The target was (4S)-4-hydroxy-5-phosphonooxypentane-2,3-dione isomerase. Its site comprised a helical surface and an adjoining loop and strand, and the binder was a nanobody.

Target sequence: MRTGTMRTLHAEFTAKPGCAEEIAERLAEYGRSVRAEPGNVIFAPNRREDDPDRFFVFEAYADEEAFQTHLAAPYGGPFNEALGPLIREPASVLTLLTPVE

Starting nanobody: EVQLVESGGGLVQAGGSLRLSCAASGFTVNVNVYYWYRQAPGKEREWVAAITRSGRTLYADSVKGRFTISRDNSKNTVYLQMNSLKPEDTAVYYCNVLVFDSNGYQYWYWGQGTQVTVSS

A model of the two together, with the target as the first chain:
């Protein structure tokens, strides 16, 4: 029985001109690895309707330990290295959340 | 700004041991994850090990049981103890860190690498 608080967060980044489709492809492939993690509850990448270059990824993990395991996973580094040249920000922006329920 | 300095590389005979160190300096936020990667000549860079903020460790199958990653948060330093070294462990070893700044940005910093050569 799970007794800890679920770890929720979102990640945001904005594609450089012409890069959104490559980001979407890489994010889909990365998402398959993330969703295969026993501790991942949701990995939901989205693009803003009013600015499809802007990505918003909602993530949830069973607990903080599951999130830490996700951060340490071997596929995160390669994904983030590939993402860096494609986005306008210096890095993706993570915002940790507290579930309302 | 974060700067990473690796040390401890060198030439060692097969079966021997080396301990790599990587000191992180110049940052105002805690390092979240330390990683070790390696790259052999003509090969792609390969993930070796990671240690989280809480001390959880993960290893590539090729090094499990032989390599141990550890961290000393008071010195902002990560270590890789490499035992039972094999010629196939020959590579440039890179320290890599994940930090979050006060604005929520994820930053990835790389060291310059240290050469490990294992002679048969």
């Amino acid at each position: 029985m799970r007794t800890g608080t679920m770890r929720t967060l979102h990640a945001e980044f904005t594609a450089k001109p012409g890069c959104a489709e490559e980001i979407a492809e890489r994010l889909a492939e990365y998402g398959r690895s993330v969703r295969a993690e026993p501790g991942n509850v949701i990995f939901a990448p989205n693009r803003r309707e009013d600015d499809p270059d802007r990505f918003f990824v909602f993530e949830a993990y069973a607990d903080e330990e599951a999130f830490q395991t996700h951060l340490a996973a071997p596929y995160g580094g390669p994904f983030n290295e590939a993402l860096g040249p494609l986005i306008r920000e210096p890095a993706s922006v993570l915002t940790l959340l507290t579930p309302v329920e | 700004e974060v700067q990473l300095v690796e040390s401890g590389g060198g030439l060692v005979q097969a079966g021997g041991s080396l301990r790599l160190s990587c000191a992180a300096s110049g940052f105002t936020v805690n390092v979240n994850v330390y990683y070790w990667y390696r790259q052999a000549p003509g090969k792609e860079r390969e993930w070796v090990a990671a240690i989280t903020r809480s001390g959880r460790t993960l290893y590539a199958d090729s090094v499990k049981g032989r390599f141990t990653i550890s961290r000393d948060n008071s010195k902002n330093t990560v270590y890789l103890q490499m035992n039972s070294l094999k010629p196939e462990d020959t590579a440039v070893y890179y320290c890599n860190v994940l930090v979050f700044d006060s604005n929520g940005y994820q930053y990835w910093y790389w060291g310059q690498g240290t050469q490990v050569t294992v002679s048969s």

None of these nanobodies was made or assayed, so all structures and outcomes are predictions. Residues are numbered sequentially along each chain, not by an antibody scheme.

In the starting model, the nanobody's CDR1 and CDR2 loops gathered around target L71 and A72, with two CDR2 arginines reaching target E64 and E65. CDR3 formed backbone hydrogen bonds with target S92 and L94 and also covered target G77 and N80. Each variant was compared with the parent sequence, the best design up to that point.

The substitution R53->S in CDR2 left the ranking about the same. Arginine had formed a salt bridge with target E64, whereas serine hydrogen-bonded to target Q68. Either the new bond compensated or the bridge had contributed little. The parent sequence kept R53.

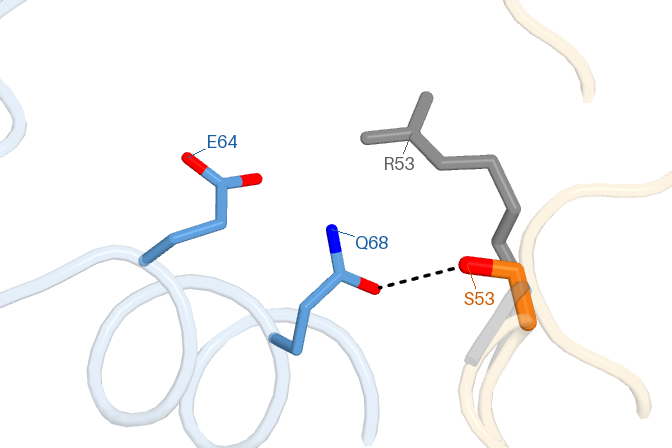
R53->S near target E64 and Q68, with the old side chain gray, the new one orange and target residues blue. Each close-up shows one of several predicted models, with close polar atoms joined by dashes; the text goes by what most predictions agree on, which may be fewer bonds.

A variant combining Y35->Q, R56->Y, Y107->I and W108->N ranked lower. Binder position 35 lost its hydrogen bond to the backbone of target L71, and position 56 its salt bridge to target E65. I107 only grazed target A91, while N108 replaced tryptophan's packing with a hydrogen bond to target N80. Removing three aromatic side chains from their contacts plausibly hurt, although no single loss could be blamed.

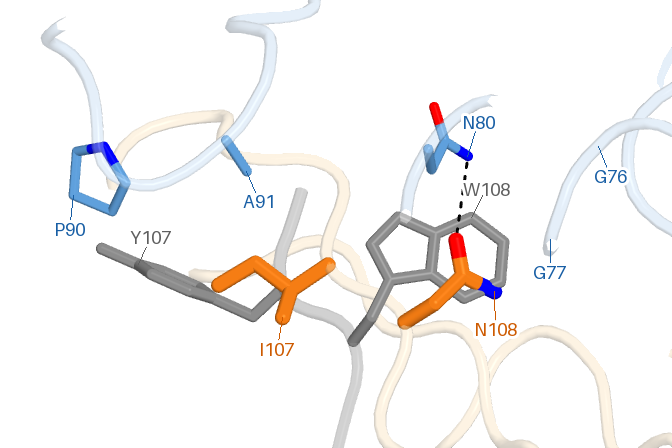
W108->N and Y107->I with target G76, G77, N80, P90 and A91.

With S54->P, the rank was essentially unchanged. Serine had scarcely reached target E65, and proline rested against target Q68. Two salt bridges disappeared, from binder R45 to target E81 and from binder R53 to target E64, suggesting that neither was essential. The proline was not retained.

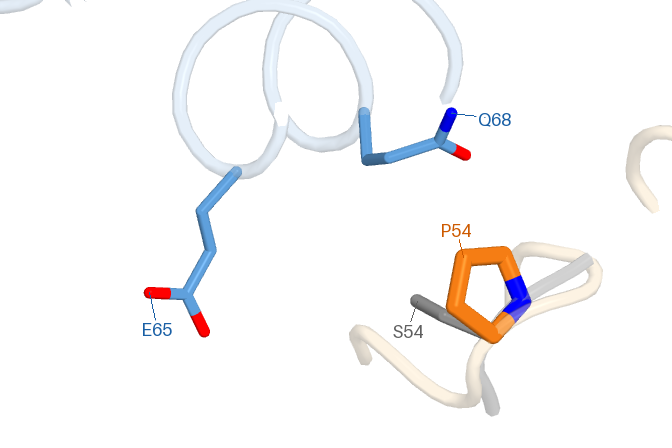
S54->P beside target E65 and Q68.

The A50->D variant ranked far lower. Alanine had sat against target A72, but with aspartate the complex could not be modelled reliably. A likely explanation is that this close, nonpolar contact had no room for a larger, charged group, which is costly to remove from water.

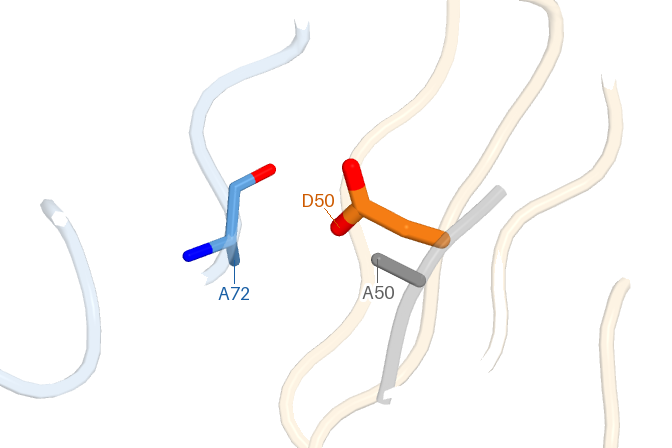
A50->D and target A72.

R53->F made no appreciable difference to the ranking and was set aside. Phenylalanine gave up the salt bridge to target E64 and only brushed target Q68. Since almost nothing replaced it, the bridge appeared dispensable, as ion pairs exposed to water often are.

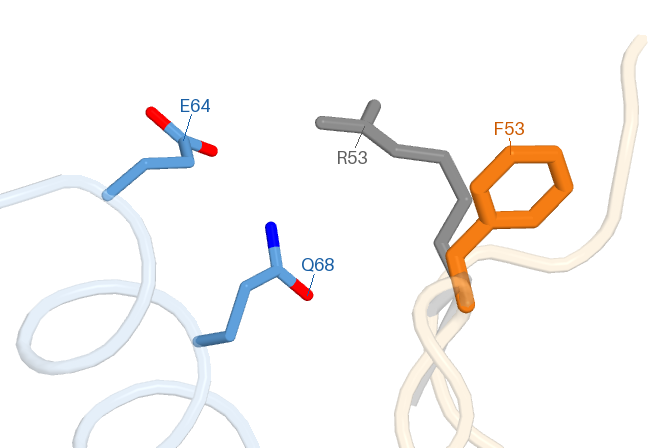
R53->F near target E64 and Q68.

Together, R53->T, R56->L, L58->I and W108->Q ranked about level with the parent sequence, which stayed in place. Both CDR2 salt bridges were lost, but L56 lay against target Q68 and T69, and I58 against target T69 and A72. Binder Q108 touched target G77 and hydrogen-bonded to target N80. The new contacts may have offset the losses.

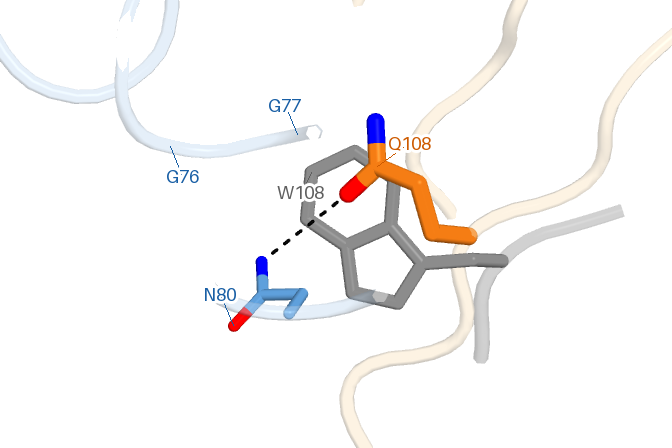
W108->Q with target G76, G77 and N80.

The single substitution W108->Y in CDR3 ranked higher. Tyrosine preserved the packing against target G77 and N80 and extended it to G76, although binder Q106 lost a side-chain hydrogen bond to target S92. Glycines leave a helix backbone exposed, and the smaller ring may have fitted that shallow surface better. This variant became the parent sequence.

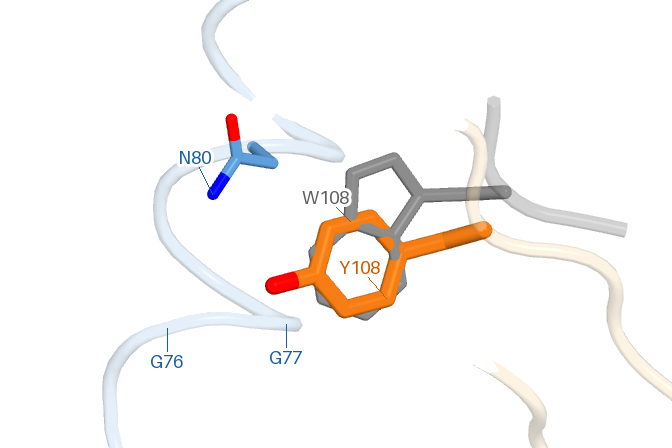
W108->Y with target G76, G77 and N80.

Pairing F100->I with Q106->M gave a variant that ranked higher. Isoleucine made much less contact with target L71 and L94 than phenylalanine had. Methionine, like glutamine, lay against target L94 and kept the backbone hydrogen bond to target S92. A nonpolar side chain might suit that leucine better, but the contacts did not explain the gain. Both substitutions were carried forward.

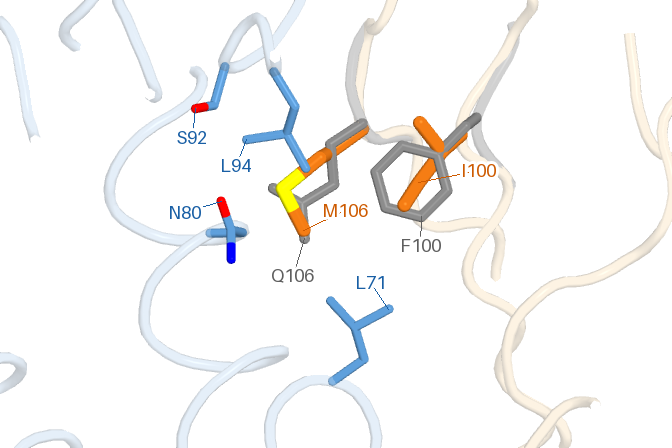
Q106->M and F100->I among target L71, N80, S92 and L94.

The combination of S54->D, G104->R, Y105->F and Y108->V ranked far lower. Binder R104 kept glycine's backbone bond and added hydrogen bonds to target L94 and T95, while F105 preserved tyrosine's packing and D54 made no lasting contact. V108 still met target N80 but no longer covered G76 and G77. Losing that cover, or glycine's flexibility at binder position 104, may have outweighed the added bonds.

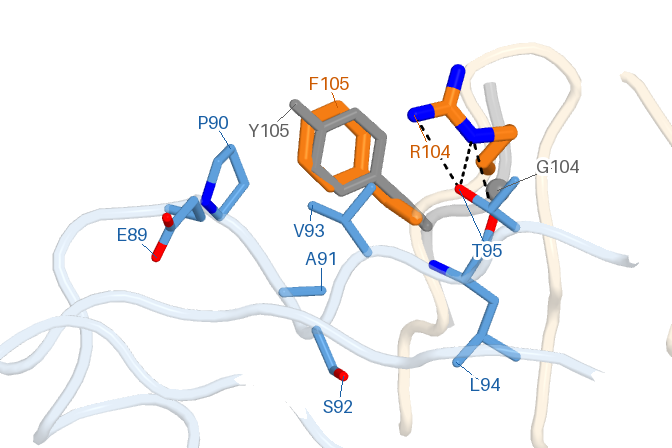
Y105->F and G104->R along target residues E89 to T95.

When A50->F was combined with Y105->W, the variant ranked far lower. Alanine had contacted target A72, and tyrosine target P90, A91 and V93, but no dependable binding geometry emerged for their replacements. Crowding at binder position 50 would fit the earlier aspartate result, though the tryptophan could also have contributed.

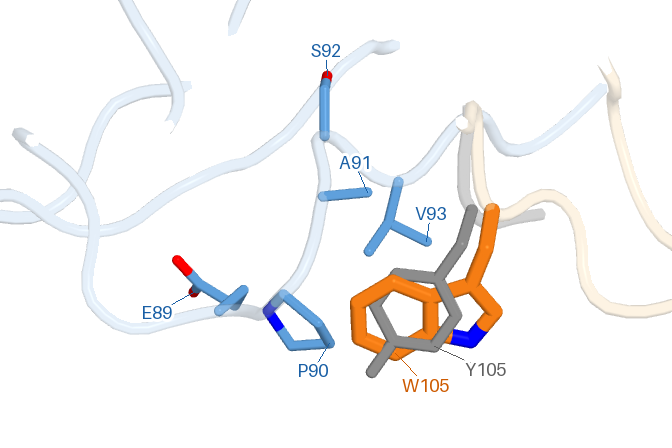
Y105->W beside target residues E89 to V93.

A variant carrying Y35->L, T52->Y, R53->L and Y105->W ranked far lower. L35 could not hydrogen-bond to the backbone of target L71, L53 made no stable contact, and W105 lost touch with target A91. Y52 bonded to the backbone of target Q68 and T69 and reached target A72, which lost its contact with binder A50. The bulky tyrosine may have disturbed the fit there.

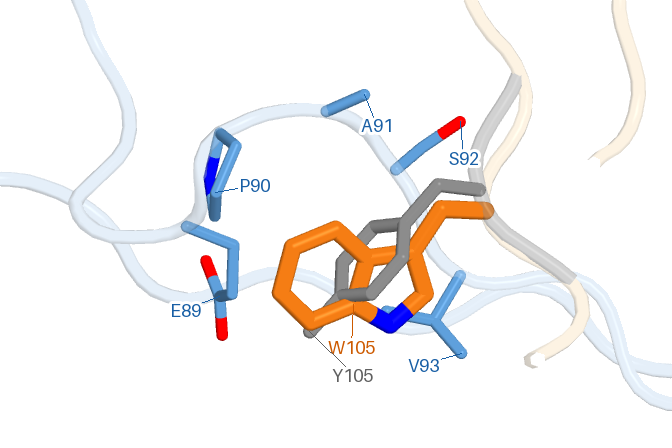
Y105->W with target P90, A91, V93 and their neighbours.

The set R53->S, S54->K, R56->V and Y107->L ranked higher. The salt bridges to target E64 and E65 disappeared, and L107 only skimmed target A91. In exchange, K54 and V56 settled against target Q68, V56 and L58 met target T69, and binder T52 gained a hydrogen bond to target Q68. Closer CDR2 packing along the helix was a plausible cause, though no substitution could be credited alone. All four entered the parent sequence.

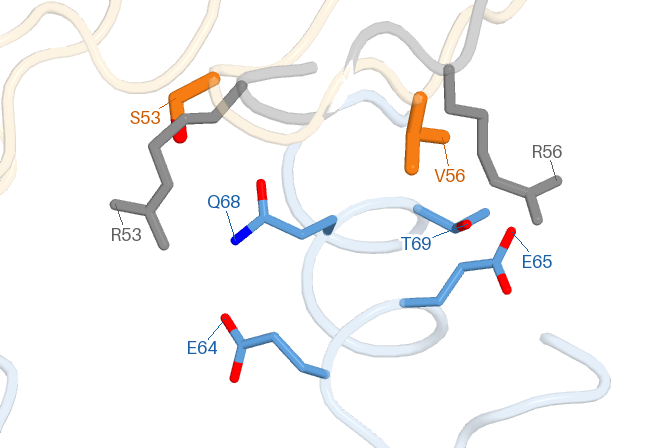
R56->V and R53->S facing target E64, E65, Q68 and T69.

With Y35->W, T52->R, N103->S and Y108->H, the nanobody ranked far lower. W35 bonded to the backbone of target A72 instead of L71, and R52 traded threonine's hydrogen bond to target Q68 for a salt bridge with target E65. Contacts at binder positions 103 and 108 changed little. Binder A50 parted from target A72, and K54 and V56 from target Q68, suggesting that the larger residues had displaced CDR2.

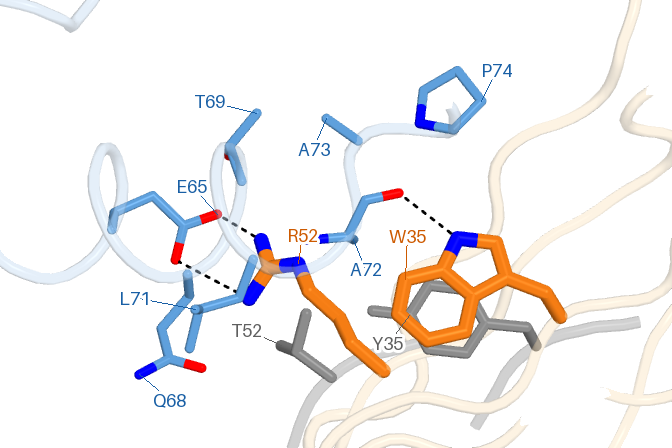
Y35->W and T52->R around target E65, Q68, L71 and A72.

Introducing Y35->F, S53->R, Y105->G and Y108->H produced a variant that ranked far lower. Phenylalanine lacked the hydroxyl that had bonded to target L71, and glycine removed the ring that had covered target P90, A91 and V93. R53 and H108 made much the same contacts as their predecessors, but CDR2 loosened around target Q68. Any of these losses could have mattered.

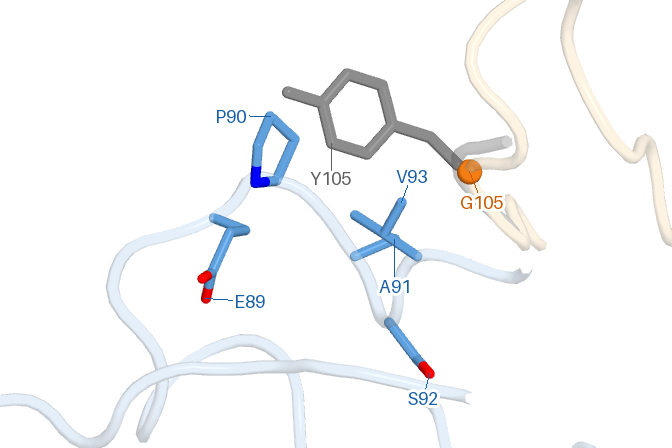
Y105->G beside target residues E89 to V93.

The pair T52->L and Y108->Q ranked far lower. Leucine spread across target Q68, T69 and A72 but could not supply threonine's hydrogen bond, and binder A50, K54 and V56 each lost packing against the helix. Q108 made only glancing contact with target G76, G77 and N80. Because glutamine had been tolerated there in an earlier combination, T52->L was the likelier cause, though that earlier comparison was against tryptophan.

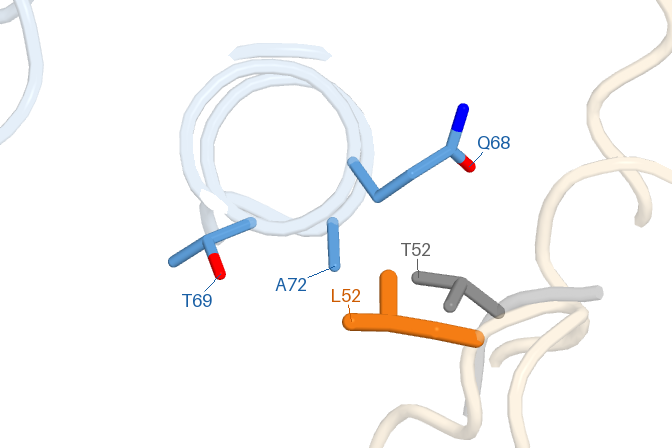
T52->L with target Q68, T69 and A72.

N30->P with K54->R ranked about the same as the parent sequence, and neither was adopted. Binder position 30 had no persistent target contact before or after. R54 lay against target Q68, as lysine had, and also reached target E64 without evident benefit.

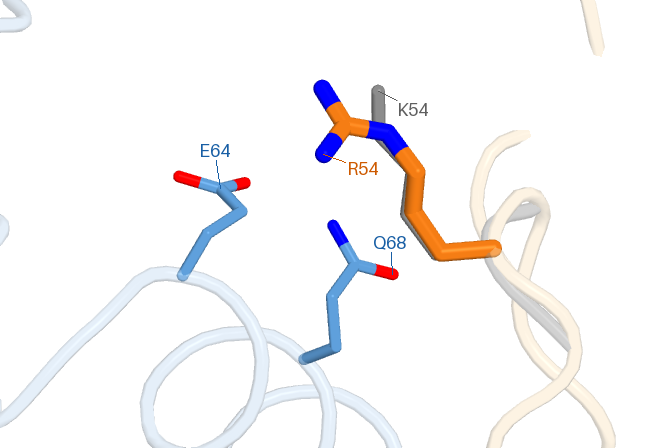
K54->R near target E64 and Q68.

The best design overall carried R53->S, S54->K, R56->V, F100->I, Q106->M, Y107->L and W108->Y. It ranked far higher than the starting nanobody, and its interface was predicted with confidence.

Final nanobody: EVQLVESGGGLVQAGGSLRLSCAASGFTVNVNVYYWYRQAPGKEREWVAAITSKGVTLYADSVKGRFTISRDNSKNTVYLQMNSLKPEDTAVYYCNVLVIDSNGYMLYYWGQGTQVTVSS

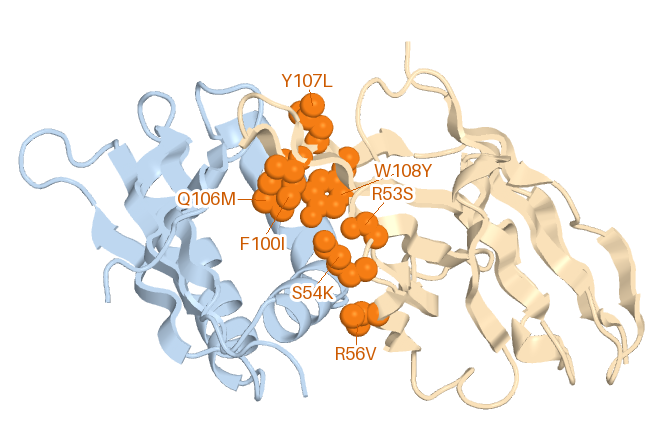
The final complex, with the target pale blue, the binder pale orange and side chains that differ from the start as orange spheres.

The predictions favored a close fit to the target helix from Q68 to A72. On the binder, this meant a small alanine at 50, a compact hydrogen-bonding threonine at 52, and a tyrosine at 35 whose hydroxyl reached the backbone of target L71, with K54, V56 and L58 packing alongside. In CDR3, they favored tyrosine over tryptophan at 108, facing target G77 and N80. The best design also kept a ring at 105 against target P90, A91 and V93, and backbone bonds from G104 and M106 to target L94 and S92.

The changes to avoid were charge or bulk at binder position 50, larger residues at 52, and replacement of Y35, although the evidence for 35 and 52 came only from combined substitutions. Binder positions 53 and 54 tolerated varied side chains. Salt bridges to target E64 and E65 were not required for predicted binding, and added polar contacts did not rescue variants that lost the fit between binder A50 and target A72.